Side-chain chemistry at a nanobody interface with a formaldehyde-activating enzyme family protein

A binding site made mostly of loops poses a mixed chemical problem. Exposed backbone groups, small nonpolar patches and charges of both signs lie close together, and a binder must compensate for the water it displaces from them. The site considered here belonged to a glutathione-dependent formaldehyde-activating enzyme family protein from Pseudomonadota, and the binder was a nanobody of 116 residues.

Target sequence: MSDTHFEGGCLCGAVRYRATSAPLRGVICHCGLCRRHSGAPALAFVHFPADAFAWLASPPSWYRSSEYAERGFCGVCGSTIGMRESVLADRVQVCIGSLDEPERVGIDDHVWTGSQLPWFEVADALPRFSRSSTAVPSKA

Starting binder sequence: QLQLVESGGGLVQAGGSLRLSCTASGSAVRAGWFRQGPGKEREFVAYINLYYGLTYYADSVKGRFTISRDNAKNTLYLQMNSLKSEDTAVYYCAAGEAYRTSELVWGKGTRVTVSS

Here is the predicted structure of the unmutated complex.
Amino acid sequence: MSDTHFEGGCLCGAVRYRATSAPLRGVICHCGLCRRHSGAPALAFVHFPADAFAWLASPPSWYRSSEYAERGFCGVCGSTIGMRESVLADRVQVCIGSLDEPERVGIDDHVWTGSQLPWFEVADALPRFSRSSTAVPSKA
Amino acid sequence: QLQLVESGGGLVQAGGSLRLSCTASGSAVRAGWFRQGPGKEREFVAYINLYYGLTYYADSVKGRFTISRDNAKNTLYLQMNSLKSEDTAVYYCAAGEAYRTSELVWGKGTRVTVSS
Repeated sequence: MSDTHFEGGCLCGAVRYRATSAPLRGVICHCGLCRRHSGAPALAFVHFPADAFAWLASPPSWYRSSEYAERGFCGVCGSTIGMRESVLADRVQVCIGSLDEPERVGIDDHVWTGSQLPWFEVADALPRFSRSSTAVPSKA
Repeated sequence: QLQLVESGGGLVQAGGSLRLSCTASGSAVRAGWFRQGPGKEREFVAYINLYYGLTYYADSVKGRFTISRDNAKNTLYLQMNSLKSEDTAVYYCAAGEAYRTSELVWGKGTRVTVSS
């Protein structure tokens, strides 16, 4: 497997995707919406550039969870697939658990740690943002 | 085995500026700065995704600090402006070697003291 080729999908196979680039960011989100949508204590996402991402089969169903965000899931089996945000239209966010080989991506940071469940700890020294974080492009 | 060496720490008056450097002996996919003040836990300052150039800052330093890199010198910088006494800390460079791991390699640190 190349470091820039990733595939994934839902439990039943109705939703499939491919990414053909390095990840932009791996993140664990501790917000309440991610908990309610997934049923898990937190939700891990990996971001890929939109222009290097394709749905290979049916795209997910989308639920508008706020003015700025839609949450993707498989309409057949219910698998949590991803998220898209209007302010981040240049990328697609998929749940790391939906990757065929989730061990090939890592986490860069945590967001919404102000809402983190007190009994759910992740043992790492990565950056924590109590709410959302905003990327600032640097000049190389 | 990636190794990181920080430099540029020192004593500076409040309101002043200082630039920290971190030279790497190998490749990284992400890198950043953390700090630990007297009697405090280590906290995040800034990091950069080295492939895409995206940067992130802790709220306490946003607008005052700038992270950057020089790929030819394999060096990461932290430009610190408008320094405050609460910025006094040992500053650590940290880097991740691969997208497959969340583990960070750490430098030994450089001390910054901001006097009033």

Every structure and binding effect described here was predicted by computation rather than measured. Residues were numbered sequentially along each chain, without an antibody numbering scheme. Each trial edited the best binder so far, called the reference, and was compared with it.

Trial 1 combined Arg30Leu and Tyr47Phe. Binder Arg30 had formed a salt bridge with target Asp108, while Tyr47 had lain against target Asp108, Asp109 and Pro127 and hydrogen-bonded to Asp109. On this prediction, the pair would make binding much weaker. The variant could not be placed reliably on the target. Removing two polar partners of an acidic patch was a plausible cause, although their shares could not be separated.

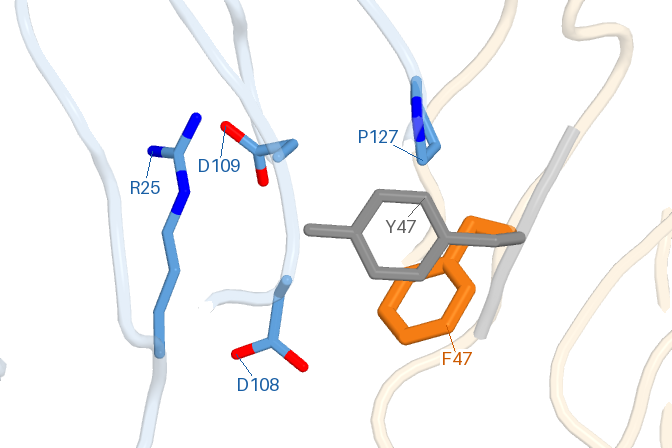
Tyr47Phe is overlaid on the reference pose near target Arg25, Asp108, Asp109 and Pro127, with the old side chain gray, the new one orange and target residues blue. In every panel, a dashed line is a polar contact in that particular model; the text follows the consensus of the predictions, so the two can differ.

Trial 2 paired Tyr47Val with Tyr52Trp. Binder Tyr47 had met the acidic patch, and Tyr52 had touched target Ala22, Leu24 and Pro49 while hydrogen-bonding to the Ala22 backbone. Following these edits, the complex showed severely impaired predicted binding. No dependable pose emerged. Each edit removed a hydrogen-bonding hydroxyl and changed the side chain's size, so either could have been responsible.

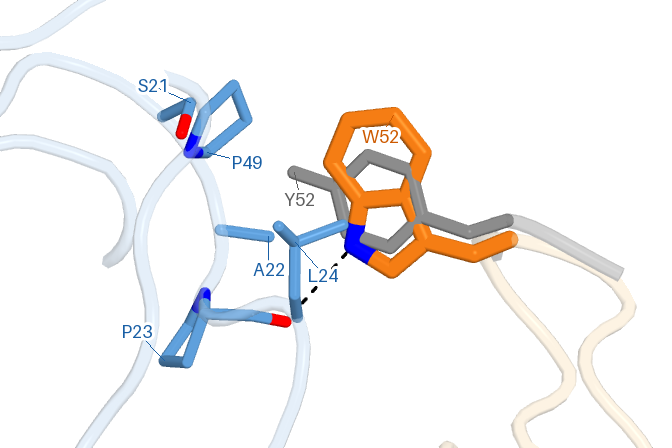
Tyr52Trp is shown with target Ala22, Leu24 and Pro49.

Trial 3 made Leu54Arg, replacing a leucine that had rested on target Ala135. Predicted engagement of the target waned sharply. The variant's placement was uncertain, but a long, charged side chain probably suited this small nonpolar contact poorly.

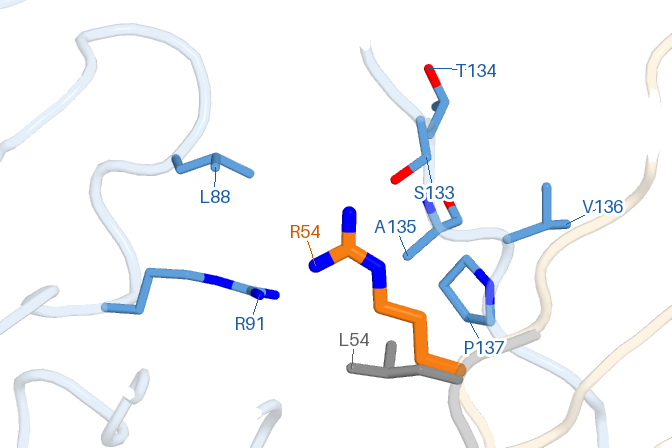
Leu54Arg is overlaid on the reference pose near target Arg91, Ala135 and Pro137.

Trial 4 made Tyr99Trp. The tyrosine had contacted target Ala22 and Pro23, and its backbone had hydrogen-bonded to that of target Gly106. On this prediction, the edit would leave binding about the same. Tryptophan kept all these contacts, suggesting that its larger ring added nothing useful, and it was not adopted.

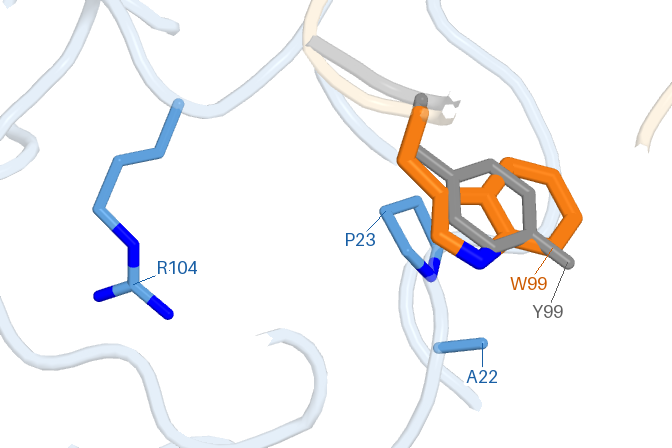
Tyr99Trp is shown with target Ala22, Pro23 and Arg104.

Trial 5 combined Asn49Thr and Tyr99Ile. Binder Asn49 had hydrogen-bonded to the backbone of target Leu24, close to the Ala22 and Pro23 surface that the tyrosine covered. Following the edits, the modelled complex showed greatly impaired binding. It had no trustworthy geometry. The shorter threonine may have failed to reach the target backbone, but that edit was not tested alone.

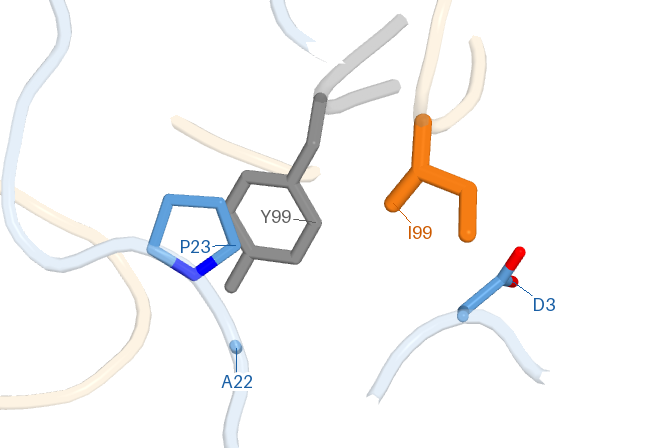
Tyr99Ile is overlaid on the reference pose near target Asp3, Ala22 and Pro23.

Trial 6 made Leu54Val, again at the contact with target Ala135. Computed engagement by this variant fell steeply, and no reliable pose was found. Valine is nonpolar but shorter than leucine and branched nearer the backbone, so reach and shape appeared to matter as well as polarity.

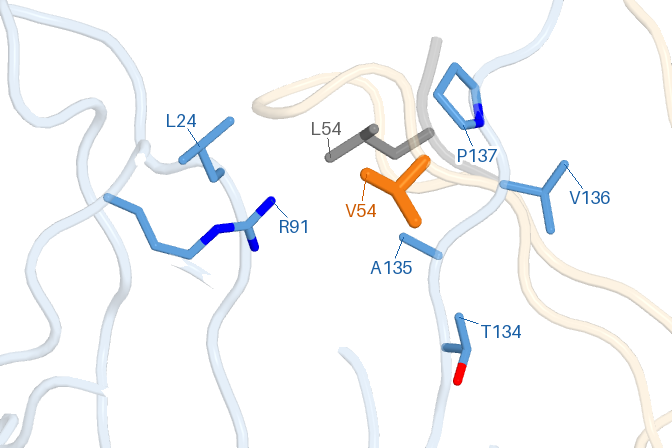
Leu54Val is overlaid on the reference pose near target Leu24, Arg91 and Ala135.

Trial 7 made Tyr51Leu, replacing a ring that had leaned on target Ala22. On this prediction, the edit would make binding stronger. Leucine only grazed Ala22, and binder Tyr56 lost contact with target Thr134, so the contacts did not explain the gain. The Leu51 variant replaced the starting design as the reference.

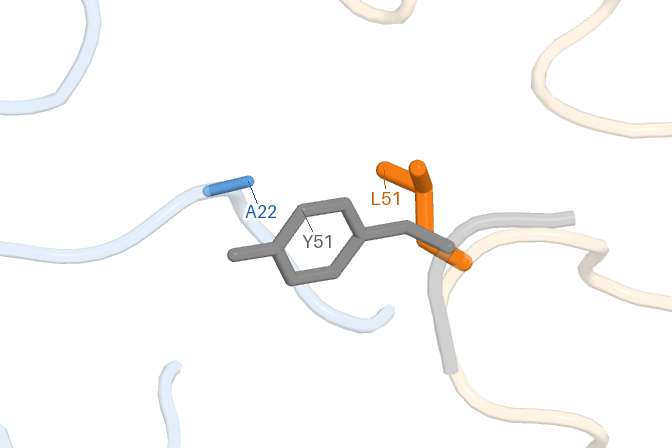
Tyr51Leu is shown with target Ala22.

Trial 8 combined Gly96Lys and Glu103Lys, at binder positions that had made no lasting contact with the target. Following these edits, the complex showed greatly improved predicted binding. Lys96 formed a salt bridge with target Asp108 and a hydrogen bond to the backbone of target Ile107, whereas Lys103 found no stable partner. Binder Arg30 gained hydrogen bonds to the target backbone at Pro23 and Leu24, and binder Gly53 paired backbone to backbone with target Ser138. Lys96 seemed the likelier contributor, although the charge reversal at 103 might also have helped. Both lysines entered the reference.

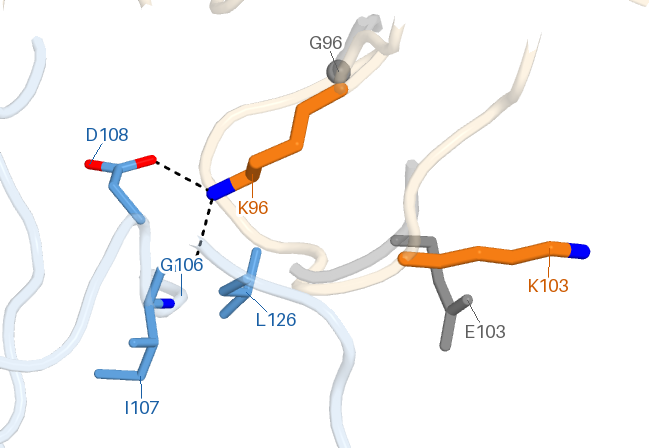
Gly96Lys and Glu103Lys are shown with target Gly106, Ile107, Asp108 and Leu126.

Trial 9 made Leu54Lys, where the leucine had still rested on target Ala135. Modelled engagement of the target waned. Lysine held no persistent contact, which supported the inference that a flexible cation was a poor substitute for nonpolar packing here.

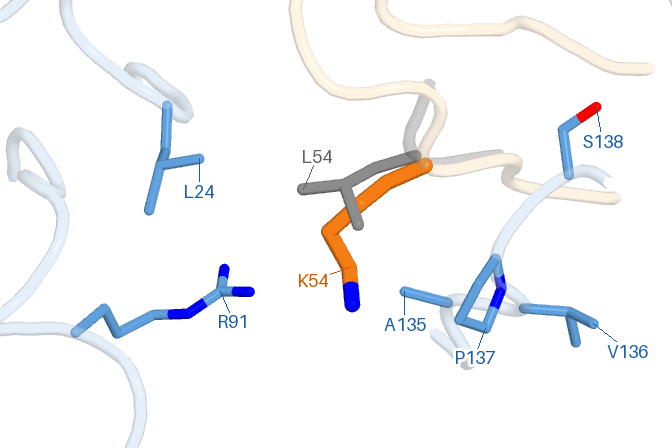
Leu54Lys is shown with target Leu24, Arg91 and Ala135.

Trial 10 paired Leu54Ile with Tyr99Arg. The leucine had touched target Ala135, while the tyrosine had contacted target Asp3, Ala22 and Pro23 and hydrogen-bonded to the target backbone at Asp3 and Gly106. On this prediction, the pair would make little difference to binding. Ile54 brushed target Leu24 and Arg91, and Arg99 kept only the Pro23 contact and the Gly106 backbone bond. Binder Arg30 lost its bonds to the target backbone, and binder Thr55 its contact with target Ser138. Both edits may have been tolerated, or one may have offset the other. Neither was kept.

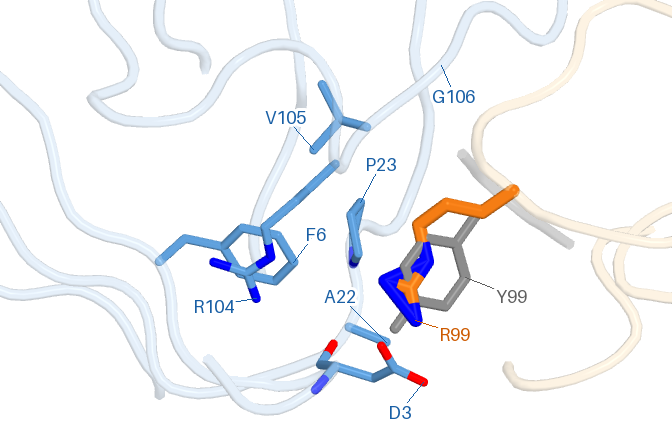
Tyr99Arg is shown with target Asp3, Ala22, Pro23 and Gly106.

Trial 11 made Thr55Asp. The threonine had hydrogen-bonded to the backbone of target Val136 through both its backbone and its side chain, and had touched target Ser138. Following the edit, the complex showed impaired predicted binding. Aspartate kept the backbone pairing, but its side chain bonded to Ser138 instead. Despite some new contacts at binder Gly53 and Tyr99, binder Arg30 and Tyr52 lost their hydrogen bonds to the target backbone. A carboxylate cannot donate a hydrogen bond as a hydroxyl can, which may have unsettled the fit.

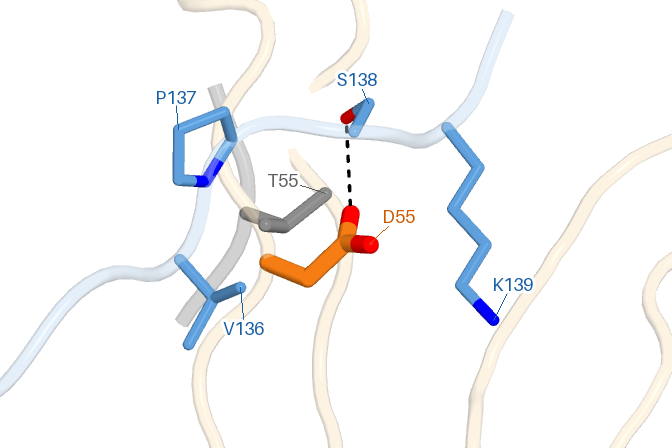
Thr55Asp is shown with target Val136, Pro137 and Ser138.

Trial 12 combined Gly53Asn and Tyr99Val. The glycine had paired with the backbone of target Ser138, and the tyrosine had met target Asp3, Ala22, Pro23 and Gly106. Predicted engagement by this variant intensified. Asn53 kept the backbone bond and added packing against Ser138, while Val99 retained the Pro23 contact and the Gly106 backbone bond. The ring at 99 thus seemed dispensable, although neither edit could be credited alone. Both were carried into the reference.

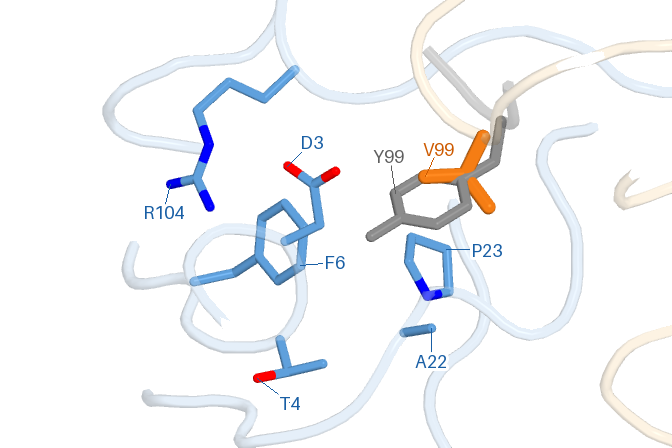
Tyr99Val is shown with target Asp3, Ala22 and Pro23.

Trial 13 paired Leu51Met with Lys96Thr. The leucine had scarcely reached target Ala22, and the lysine had bonded to target Asp108 and the Ile107 backbone. On this prediction, the pair would make binding far weaker. Met51 settled against Ala22, but Thr96 had no lasting partner. Binder Tyr47 gained contact with target Asp108, while binder Arg30 lost its bond to target Leu24. Loss of the lysine's interactions was the likeliest cause, in agreement with trial 8, though methionine could have contributed.

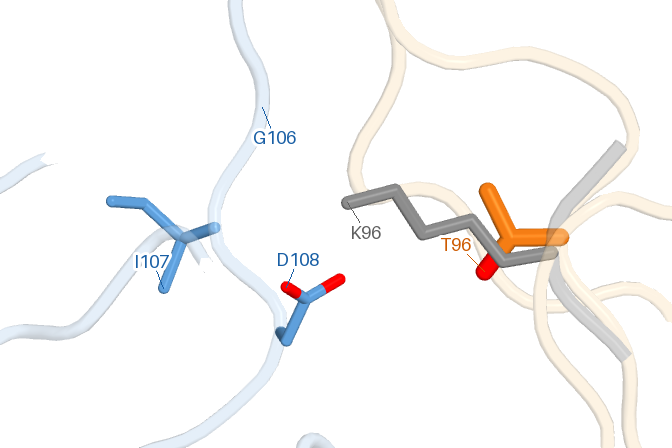
Lys96Thr is shown with target Gly106, Ile107 and Asp108.

Trial 14 made Arg100Lys. The arginine had formed a salt bridge with target Asp3 while lying against the like-charged target Arg104. Following the edit, the complex showed essentially unchanged predicted binding. Lysine still touched Arg104 but lost both the salt bridge and the close approach of like charges, changes that perhaps cancelled. The reference kept Arg100.

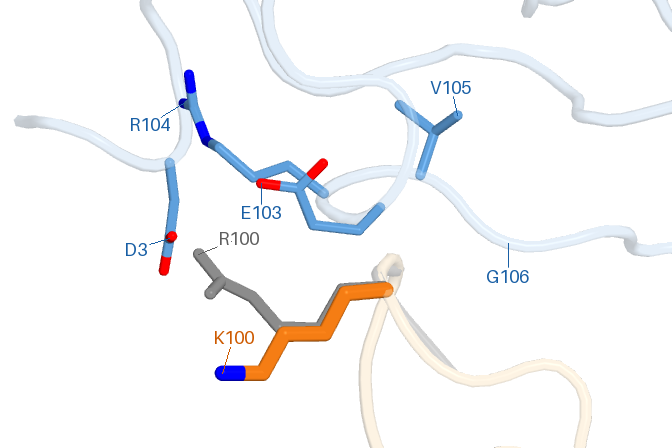
Arg100Lys is shown with target Asp3, Glu103 and Arg104.

Trial 15 made Tyr52Thr. The tyrosine had spanned target Ala22, Leu24 and Pro49 and hydrogen-bonded to the Ala22 backbone. Computed engagement of the target declined. Threonine reached only Leu24, while binder Leu54 gained contact with target Pro137 and binder Tyr56 lost contact with target Thr134. Threonine was probably too short to cover the patch or to place its hydroxyl where tyrosine had.

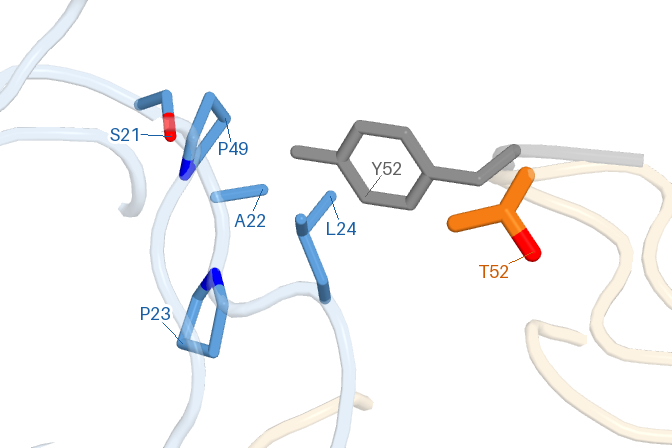
Tyr52Thr is shown with target Ala22, Leu24 and Pro49.

The best design of the series was the reference from trial 12, carrying Tyr51Leu, Gly53Asn, Gly96Lys, Tyr99Val and Glu103Lys. Its predicted binding ranked far above that of the start, and its interface was modelled with confidence.

Final binder sequence: QLQLVESGGGLVQAGGSLRLSCTASGSAVRAGWFRQGPGKEREFVAYINLLYNLTYYADSVKGRFTISRDNAKNTLYLQMNSLKSEDTAVYYCAAKEAVRTSKLVWGKGTRVTVSS

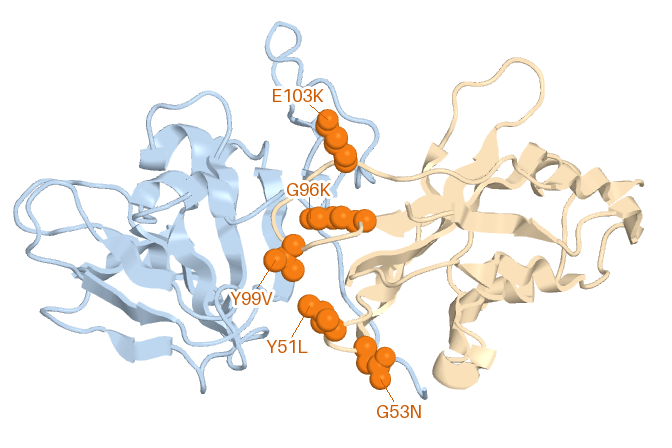
The whole final complex is shown with the target pale blue, the binder pale orange and the side chains that differ from the start as orange spheres.

Taken together, the predictions favored a binder that met target Asp108 with positive side chains, Arg30 and Lys96, and target Asp109 with the hydroxyl of Tyr47. They also favored hydrogen bonds to exposed target backbone, supplied by binder Arg30, Asn49, Tyr52, Thr55, Lys96 and Ser102. Binder Phe34, Phe44, Tyr56, Leu104 and Trp106 provided nonpolar packing along the target stretch from Ala125 to Ala135, although none was varied.

On the binder, the predictions favored a leucine-sized nonpolar residue at 54, leucine over tyrosine at 51, and Asn53 together with Val99. Position 99 accepted varied side chains while its backbone bond to target Gly106 held, and position 100 accepted arginine or lysine. They disfavored positive charge or valine at 54, aspartate at 55 and a short side chain at 52. On the less direct evidence of paired edits, they also disfavored giving up the polar contacts at 30, 47, 49 and 96.